# Fitting a nanobody to an Lrp/AsnC regulator

The surface in play is a helix, a short loop and a strand near the C-terminal end of the target, an Lrp/AsnC family transcriptional regulator from Alphaproteobacteria. The binder is a nanobody of 125 residues.

Target sequence, possibly one domain of the protein: MIKGIIEGYSLRLTPSYSENQVQAHLLVTLGPKYTASVQSLLRRIPEVRTIYSVSGNFDMIVMVEACSIKRLDAVIDEVGALDGVERTLSSLFLSTRLNR

Starting nanobody: EVQLQASGGGFVQPGGSLRLSCAASGYTDSIYGMGWFRQAPGKEREFVSAIYSSRSGRTYYADSVKGRFTISRDNSKNTVYLQMNSLRAEDTATYYCAPIRGYLMSKRPEDYDYWGQGTQVTVSS

Co-folded model of the target and the binder:
């Protein structure tokens, strides 16, 4: 959503473009028999960067990166609306406290 | 503590329309949205529709109601509406609204701890 100064250079994707991304984790629970179909649909969403199959209270962790908070919200909504997605729990990254 | 009041149910013929309301009062600071569920006699409670109160106002629908039901929100009144068109006999149920708290979006009834009173919708020829 940035103001015009930075947007004047948005067509040149640089390392600073990657640093301006907003990130979220989505924990996703699926209905029975929906794993393959949901994974296929998720792969078509460009902001979905990584999908983990997990055990426990959720079936997947979906890592999302977007160019703005508005776009991130839309992606989270798109994932939650997929046929076979029963629930999502999202967490927006605020800052990195440790990176090894 | 949040209080939810569902209203607007009634008797309608197939193909007819109804609009349900869910009004919230009390502490609404933790409500991220509102969801509609329904329970027909002898069946388990099932998801119908939900709306987030977040920036986008995201909406969700069960497959069985897509294209027929529309959920909307009036933020000035803390009220969510469910416009139900093209009603069918299988839509007959008690309709409940429930708060969506935090960043958990769930279509599972067991993830909700408060249901309020429901409103009866009866579709009969």
């Amino acid at each position: 959503m940035i103001k015009g100064i930075i947007e004047g250079y948005s067509l040149r994707l640089t390392p600073s473009y990657s640093e301006n991304q907003v990130q979220a984790h989505l924990l996703v629970t699926l209905g029975p028999k929906y794993t393959a179909s949901v994974q296929s649909l998720l792969r078509r969403i460009p902001e979905v960067r990584t999908i983990y199959s997990v055990s426990g209270n959720f079936d997947m962790i979906v890592m999302v990166e977007a160019c703005s908070i508005k776009r991130l919200d839309a992606v989270i909504d798109e994932v939650g609306a997929l046929d076979g997605v029963e629930r999502t729990l999202s967490s927006l990254f605020l800052s990195t406290r440790l990176n090894r | 503590e949040v209080q939810l009041q569902a209203s607007g149910g009634g008797f309608v013929q197939p193909g007819g329309s109804l609009r349900l309301s869910c009004a919230a009062s009390g502490y609404t600071d933790s409500i991220y949205g509102m969801g509609w569920f329904r329970q027909a006699p002898g069946k388990e409670r099932e998801f119908v529709s939900a709306i987030y109160s977040s920036r986008s106002g995201r909406t969700y629908y069960a497959d069985s109601v897509k294209g027929r039901f529309t959920i909307s929100r009036d933020n000035s009144k803390n009220t969510v509406y469910l416009q139900m068109n093209s009603l069918r006999a299988e839509d007959t149920a008690t309709y409940y609204c429930a708060p969506i708290r935090g960043y958990l979006m769930s279509k599972r009834p067991e993830d909700y701890d408060y249901w309020g009173q429901g409103t009866q919708v009866t579709v009969s020829s």

All structures and binding effects here are model predictions, and experiments might show otherwise. Positions are numbered sequentially along each chain, without an antibody numbering scheme. Each variant is made from the best design so far, called the parent, and compared with it. The first parent has no reliably predicted pose on the target.

## The CDR3 loop

What happens when CDR3 gives up a negative charge, with D to L at position 111?

Result: The variant ranks lower. Neither it nor the parent settles into a dependable pose, so no contact can explain the drop.

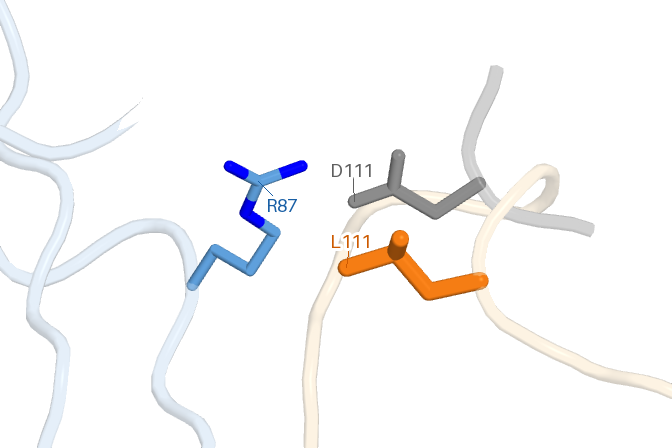
D to L at position 111 near target R87, with the old side chain gray, the new one orange and target residues blue. These views use one predicted model apiece and draw its polar contacts as dashes; the text goes by what most predictions agree on, which may be fewer bonds.

What about removing a positive charge, with K to M at position 107?

Result: Computed binding goes down. Methionine keeps much of lysine's length without its amino group, but the pose stays uncertain and the cause unknown.

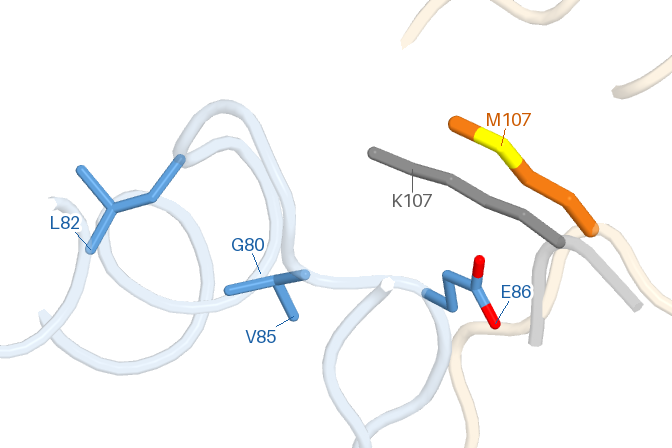
K to M at position 107, with target G80, L82, V85 and E86.

How does the loop respond to P to E at position 109?

Result: This mutation is expected to hurt. It frees the backbone and adds a charge, though neither design is placed well enough to show whether that matters.

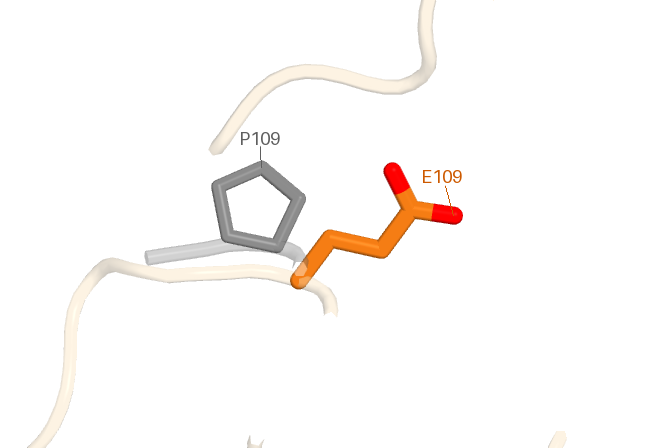
P to E at position 109, with no target residue close enough to draw.

And if a proline is introduced, with R to P at position 108?

Result: It ranks lower, again with no trustworthy pose to interpret. The starting nanobody remains the parent.

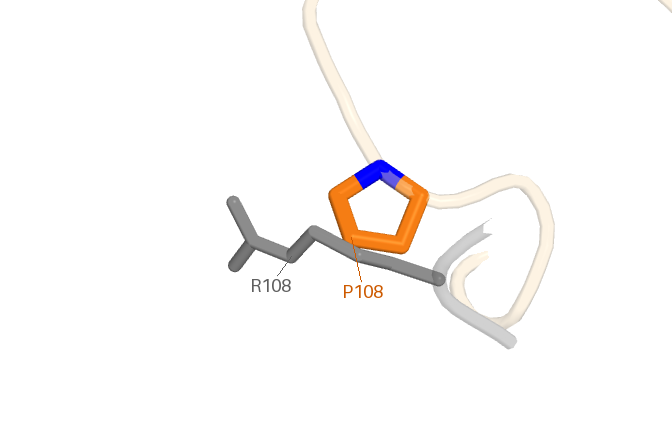
R to P at position 108, with the old binder overlaid on the new pose and no target residue near enough to draw.

What comes of combining Y to R at position 103, M to F at position 105 and R to M at position 108?

Result: Computed binding goes up, and all three mutations enter the parent. A defined pose emerges. Binder R103 forms a salt bridge with D73 on the target helix, while binder M108 rests against E86 on the strand. Binder F105 lies over target G80, whose lack of a side chain leaves room for a ring, and its backbone hydrogen-bonds to that of target T88. The mutations arrive together, so none can take the credit alone.

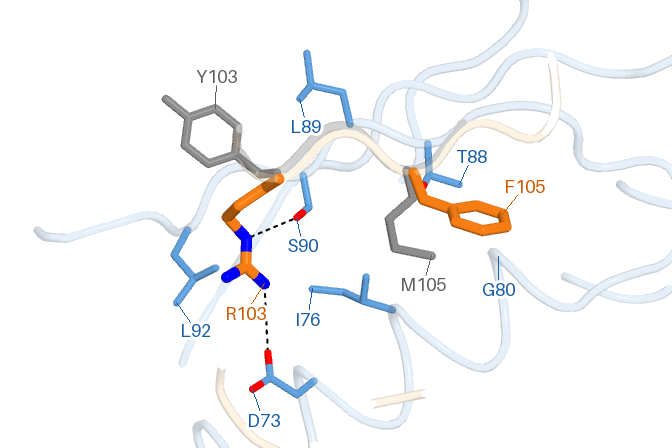
Y to R at position 103 and M to F at position 105, with target residues including D73, G80 and T88.

Does a change of isomer matter, with L to I at position 104?

Result: The variant ranks lower. The parent's leucine sits against target R87 and L89, whereas with isoleucine the pose becomes uncertain. Branching next to the backbone may suit this spot poorly.

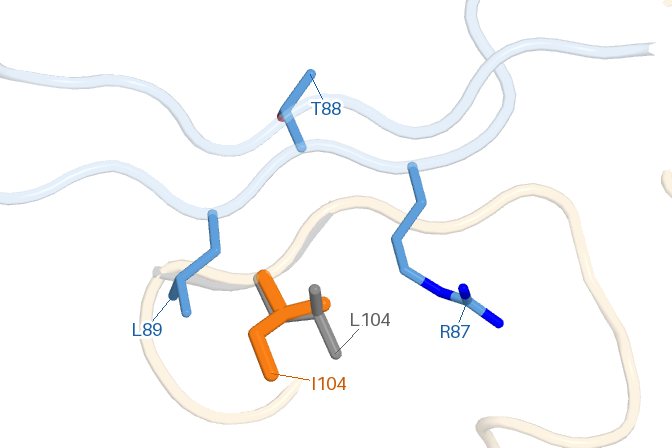
L to I at position 104, with target R87, T88 and L89.

## CDR2, CDR3 and the target's charged residues

What does an extra methyl group do in CDR2, with S to T at position 54?

Result: Computed binding is about level, so serine stays. It has no consistent target contact, and threonine only grazes target D77. Binder K107 gains a hydrogen bond to the backbone of target V85, without a clear benefit.

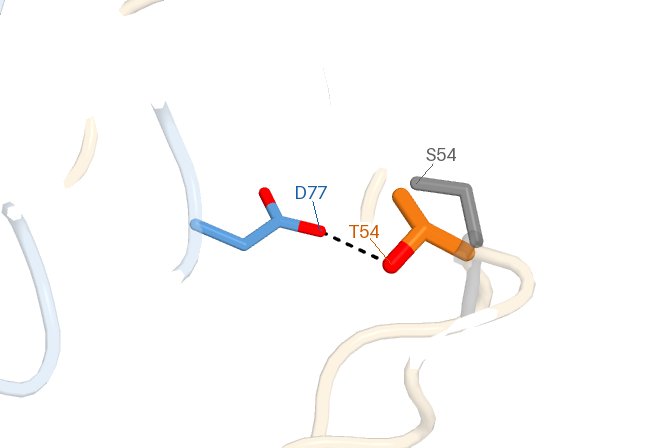
S to T at position 54 beside target D77, with the old binder overlaid on the new pose.

Back in CDR3, can an amide stand in for an acid, with D to Q at position 111?

Result: Computed binding goes down sharply. The parent's aspartate makes a salt bridge with target R87. Neutral glutamine cannot, and the pose is no longer reliable, which suggests that the charge helps anchor the loop.

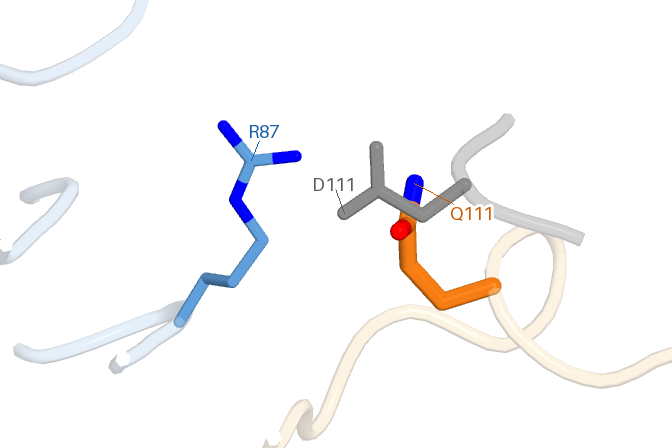
D to Q at position 111, with target R87.

How does a longer polar side chain fare, with S to Q at position 106?

Result: It ranks far lower. Serine nestles against target R87, while the glutamine variant cannot be placed with confidence. The loop may depend on something particular to serine here.

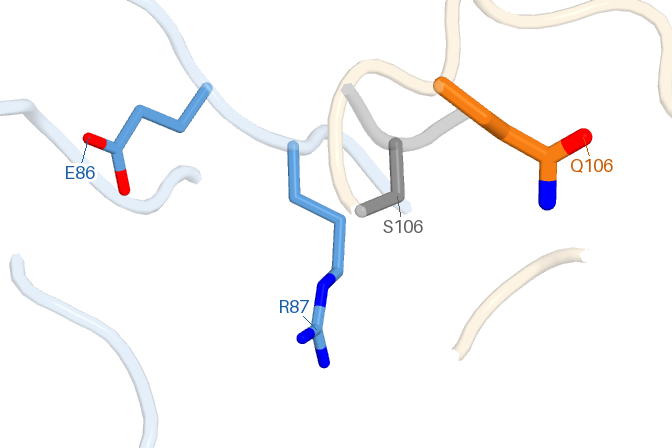
S to Q at position 106, with target E86 and R87.

What follows from R to N at position 55, R to M at position 58 and S to Y at position 106 together?

Result: The combination is expected to hurt badly, and it leaves no dependable pose. In the parent, R55 has no regular partner, R58 touches and salt-bridges target D77, and S106 meets target R87. Replacing serine could be enough, given the previous variant, but the effects cannot be separated.

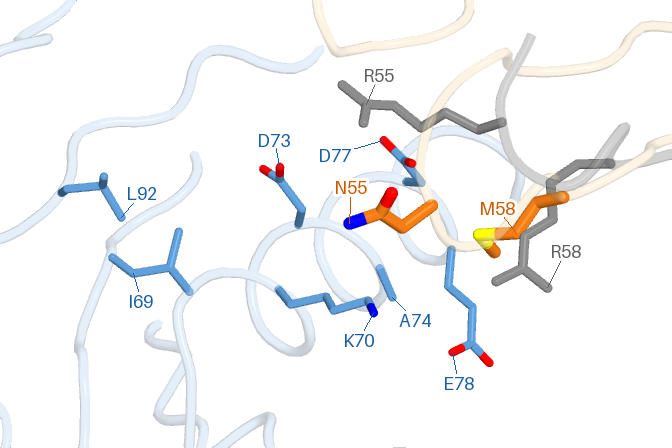
R to M at position 58 and R to N at position 55, with target residues including K70, D73 and D77.

What if that position keeps its charge, with R to K at position 58?

Result: The ranking hardly moves, and arginine is retained. Lysine still lies against target D77 but lacks the salt bridge, so that particular pairing seems dispensable.

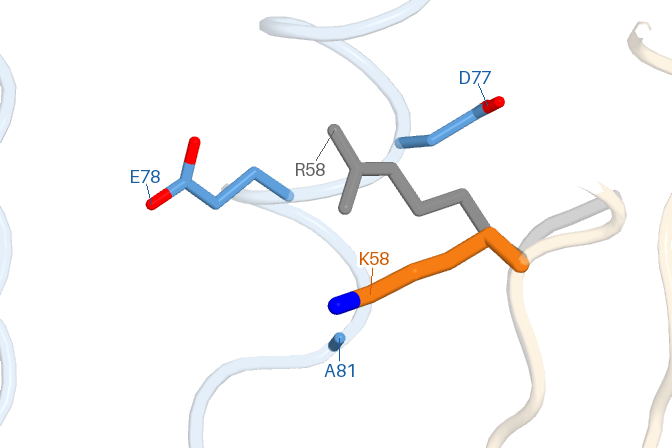
R to K at position 58 near target D77, E78 and A81, with the old binder overlaid on the new pose.

How about an acid near target R87, with S to D at position 106?

Result: Computed binding goes down steeply. Serine's contact with that arginine gives way to an uncertain pose. Aspartate could in principle pair with R87, but target E86 is also close, and a nearby opposite charge does not guarantee a fit.

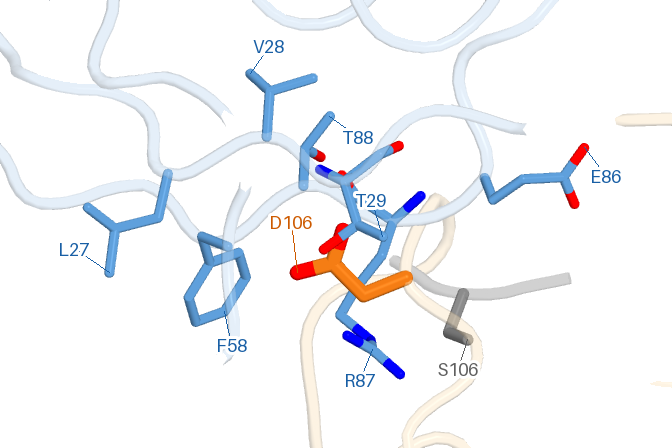
S to D at position 106 near target E86 and R87, with the variant overlaid on the earlier design's pose.

What changes with R to H at position 55?

Result: The two designs rank about equally, and the parent stands. Arginine has no lasting contact at this stage and histidine merely brushes target D73, so little appears to be exchanged.

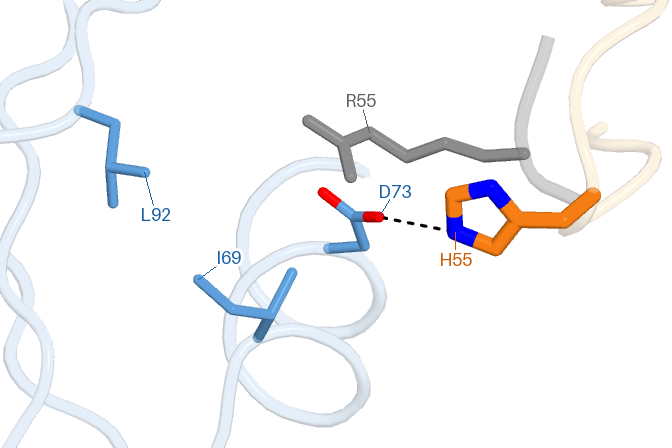
R to H at position 55, with target I69, D73 and L92.

## The face of the strand and the side of the helix

How does an aromatic ring fare, with L to F at position 104?

Result: This mutation is expected to help, and it is carried forward. Phenylalanine meets the same target residues as leucine, R87 and L89. Its flat ring may cover them better, and like leucine it avoids isoleucine's early branch. Elsewhere, binder Y52 gains contact with target D77, binder R58 reaches target E78, and binder K107 hydrogen-bonds to the backbone of target V85.

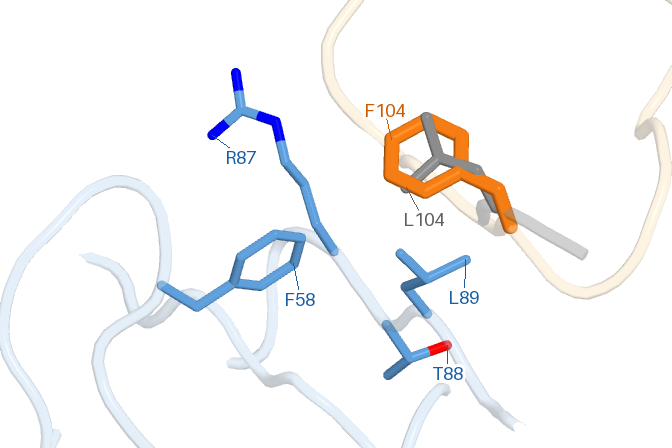
L to F at position 104, with target F58, R87, T88 and L89.

What happens when a ring gives way to a charge, with Y to K at position 52?

Result: The variant ranks far higher and becomes the parent. Tyrosine only leans on target D77. Lysine keeps that contact and adds a salt bridge, a likely reason for the gain. Binder S54 now hydrogen-bonds to D77 as well, and binder R103 to target S90. Binder F105 picks up contact with target G80, while binder R58 loses target E78.

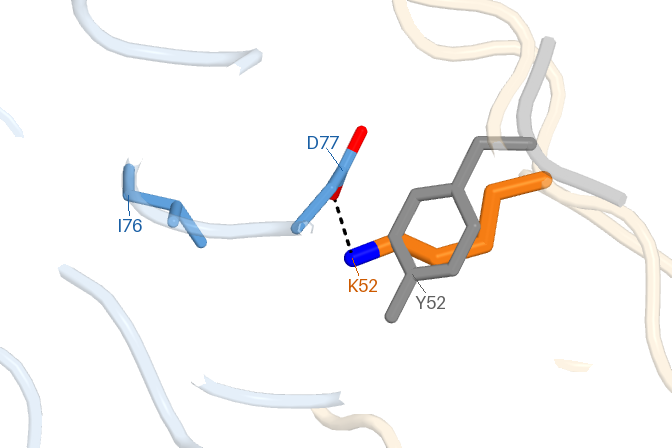
Y to K at position 52, with target I76 and D77.

Does a shorter, polar residue suit the strand, with M to N at position 108?

Result: Computed binding goes down by a wide margin. Methionine lies along target E86 and R87, which asparagine scarcely reaches. Binder F105 also loses its contact with target G80, and binder E110 its salt bridge with R87. Charged side chains have hydrocarbon stems, and covering them with methionine may steady the whole loop.

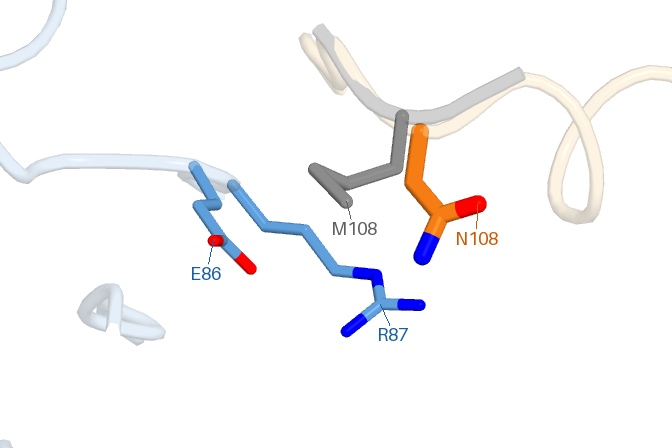
M to N at position 108, with target E86 and R87.

What is the joint effect of S to R at position 56, F to M at position 105 and D to N at position 111?

Result: The variant ranks far lower, with no reliable pose. In the parent, S56 touches target A74 and hydrogen-bonds to target D77. F105 covers target G80 and pairs backbones with target T88, and D111 contacts and salt-bridges target R87. Losing the charge at 111 fits the earlier glutamine outcome, but any of these mutations could contribute.

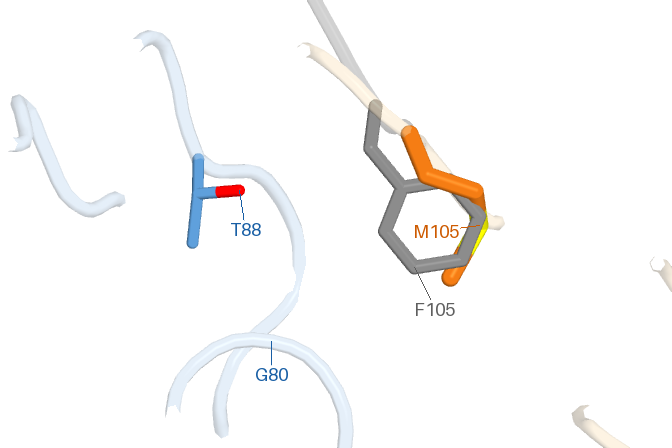
F to M at position 105, with target G80 and T88.

What does removing a hydroxyl do, with S to A at position 106?

Result: It is expected to hurt greatly. Serine in this parent and alanine in the variant both just skim target E86 and R87, and the only contact lost is between binder R55 and target K70. The contacts do not explain so large a drop. Since larger replacements also rank far lower, serine's small size and hydroxyl may together support the loop's shape.

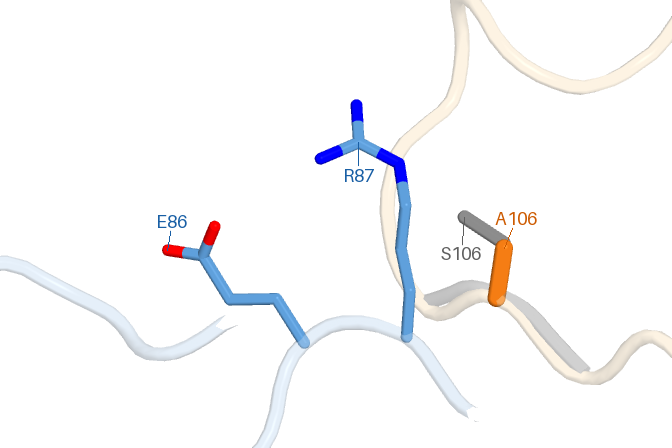
S to A at position 106, with target E86 and R87.

## The whole interface

The best design carries K52, R103, F104, F105 and M108. It ranks far higher than the start and has a confidently predicted interface.

Final nanobody: EVQLQASGGGFVQPGGSLRLSCAASGYTDSIYGMGWFRQAPGKEREFVSAIKSSRSGRTYYADSVKGRFTISRDNSKNTVYLQMNSLRAEDTATYYCAPIRGRFFSKMPEDYDYWGQGTQVTVSS

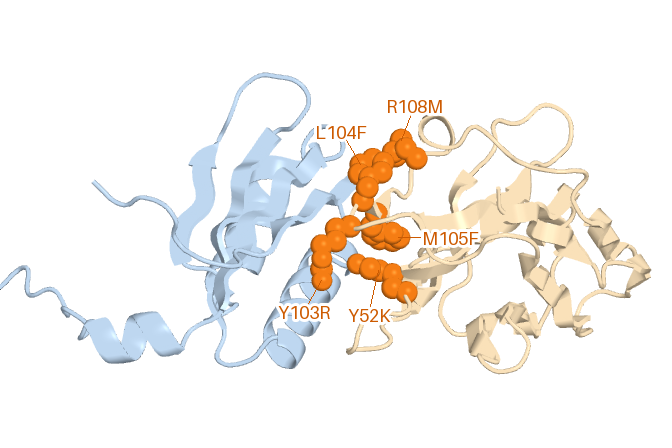
The final complex, with the target pale blue, the binder pale orange and side chains that differ from the start as orange spheres.

Along the target helix, the predictions favor positive charges and small hydrogen-bonding side chains. Binder K52 salt-bridges target D77, supported by hydroxyls from binder S54 and S56 and the backbone contact of framework Y60. Binder R103 and R55 pair with target D73. Positions 54, 55 and 58 each tolerate a substitution in an earlier parent.

Along the strand, they favor backbone pairing and broad nonpolar side chains. Binder R103, F105 and K107 hydrogen-bond through their backbones to target S90, T88 and E86, respectively. Phenylalanine at 104 covers target R87 and L89, phenylalanine at 105 covers target G80, and methionine at 108 spans target E86 and R87. Binder E110 and D111 supply negative charges for R87. Framework D63 sits near the like-charged target D83, a possible weakness that no variant tests.

The predictions argue against isoleucine at 104, short polar asparagine at 108 and a neutral residue at 111. They also favor keeping serine at 106, where every replacement tried ranks far lower despite its modest contact with the target.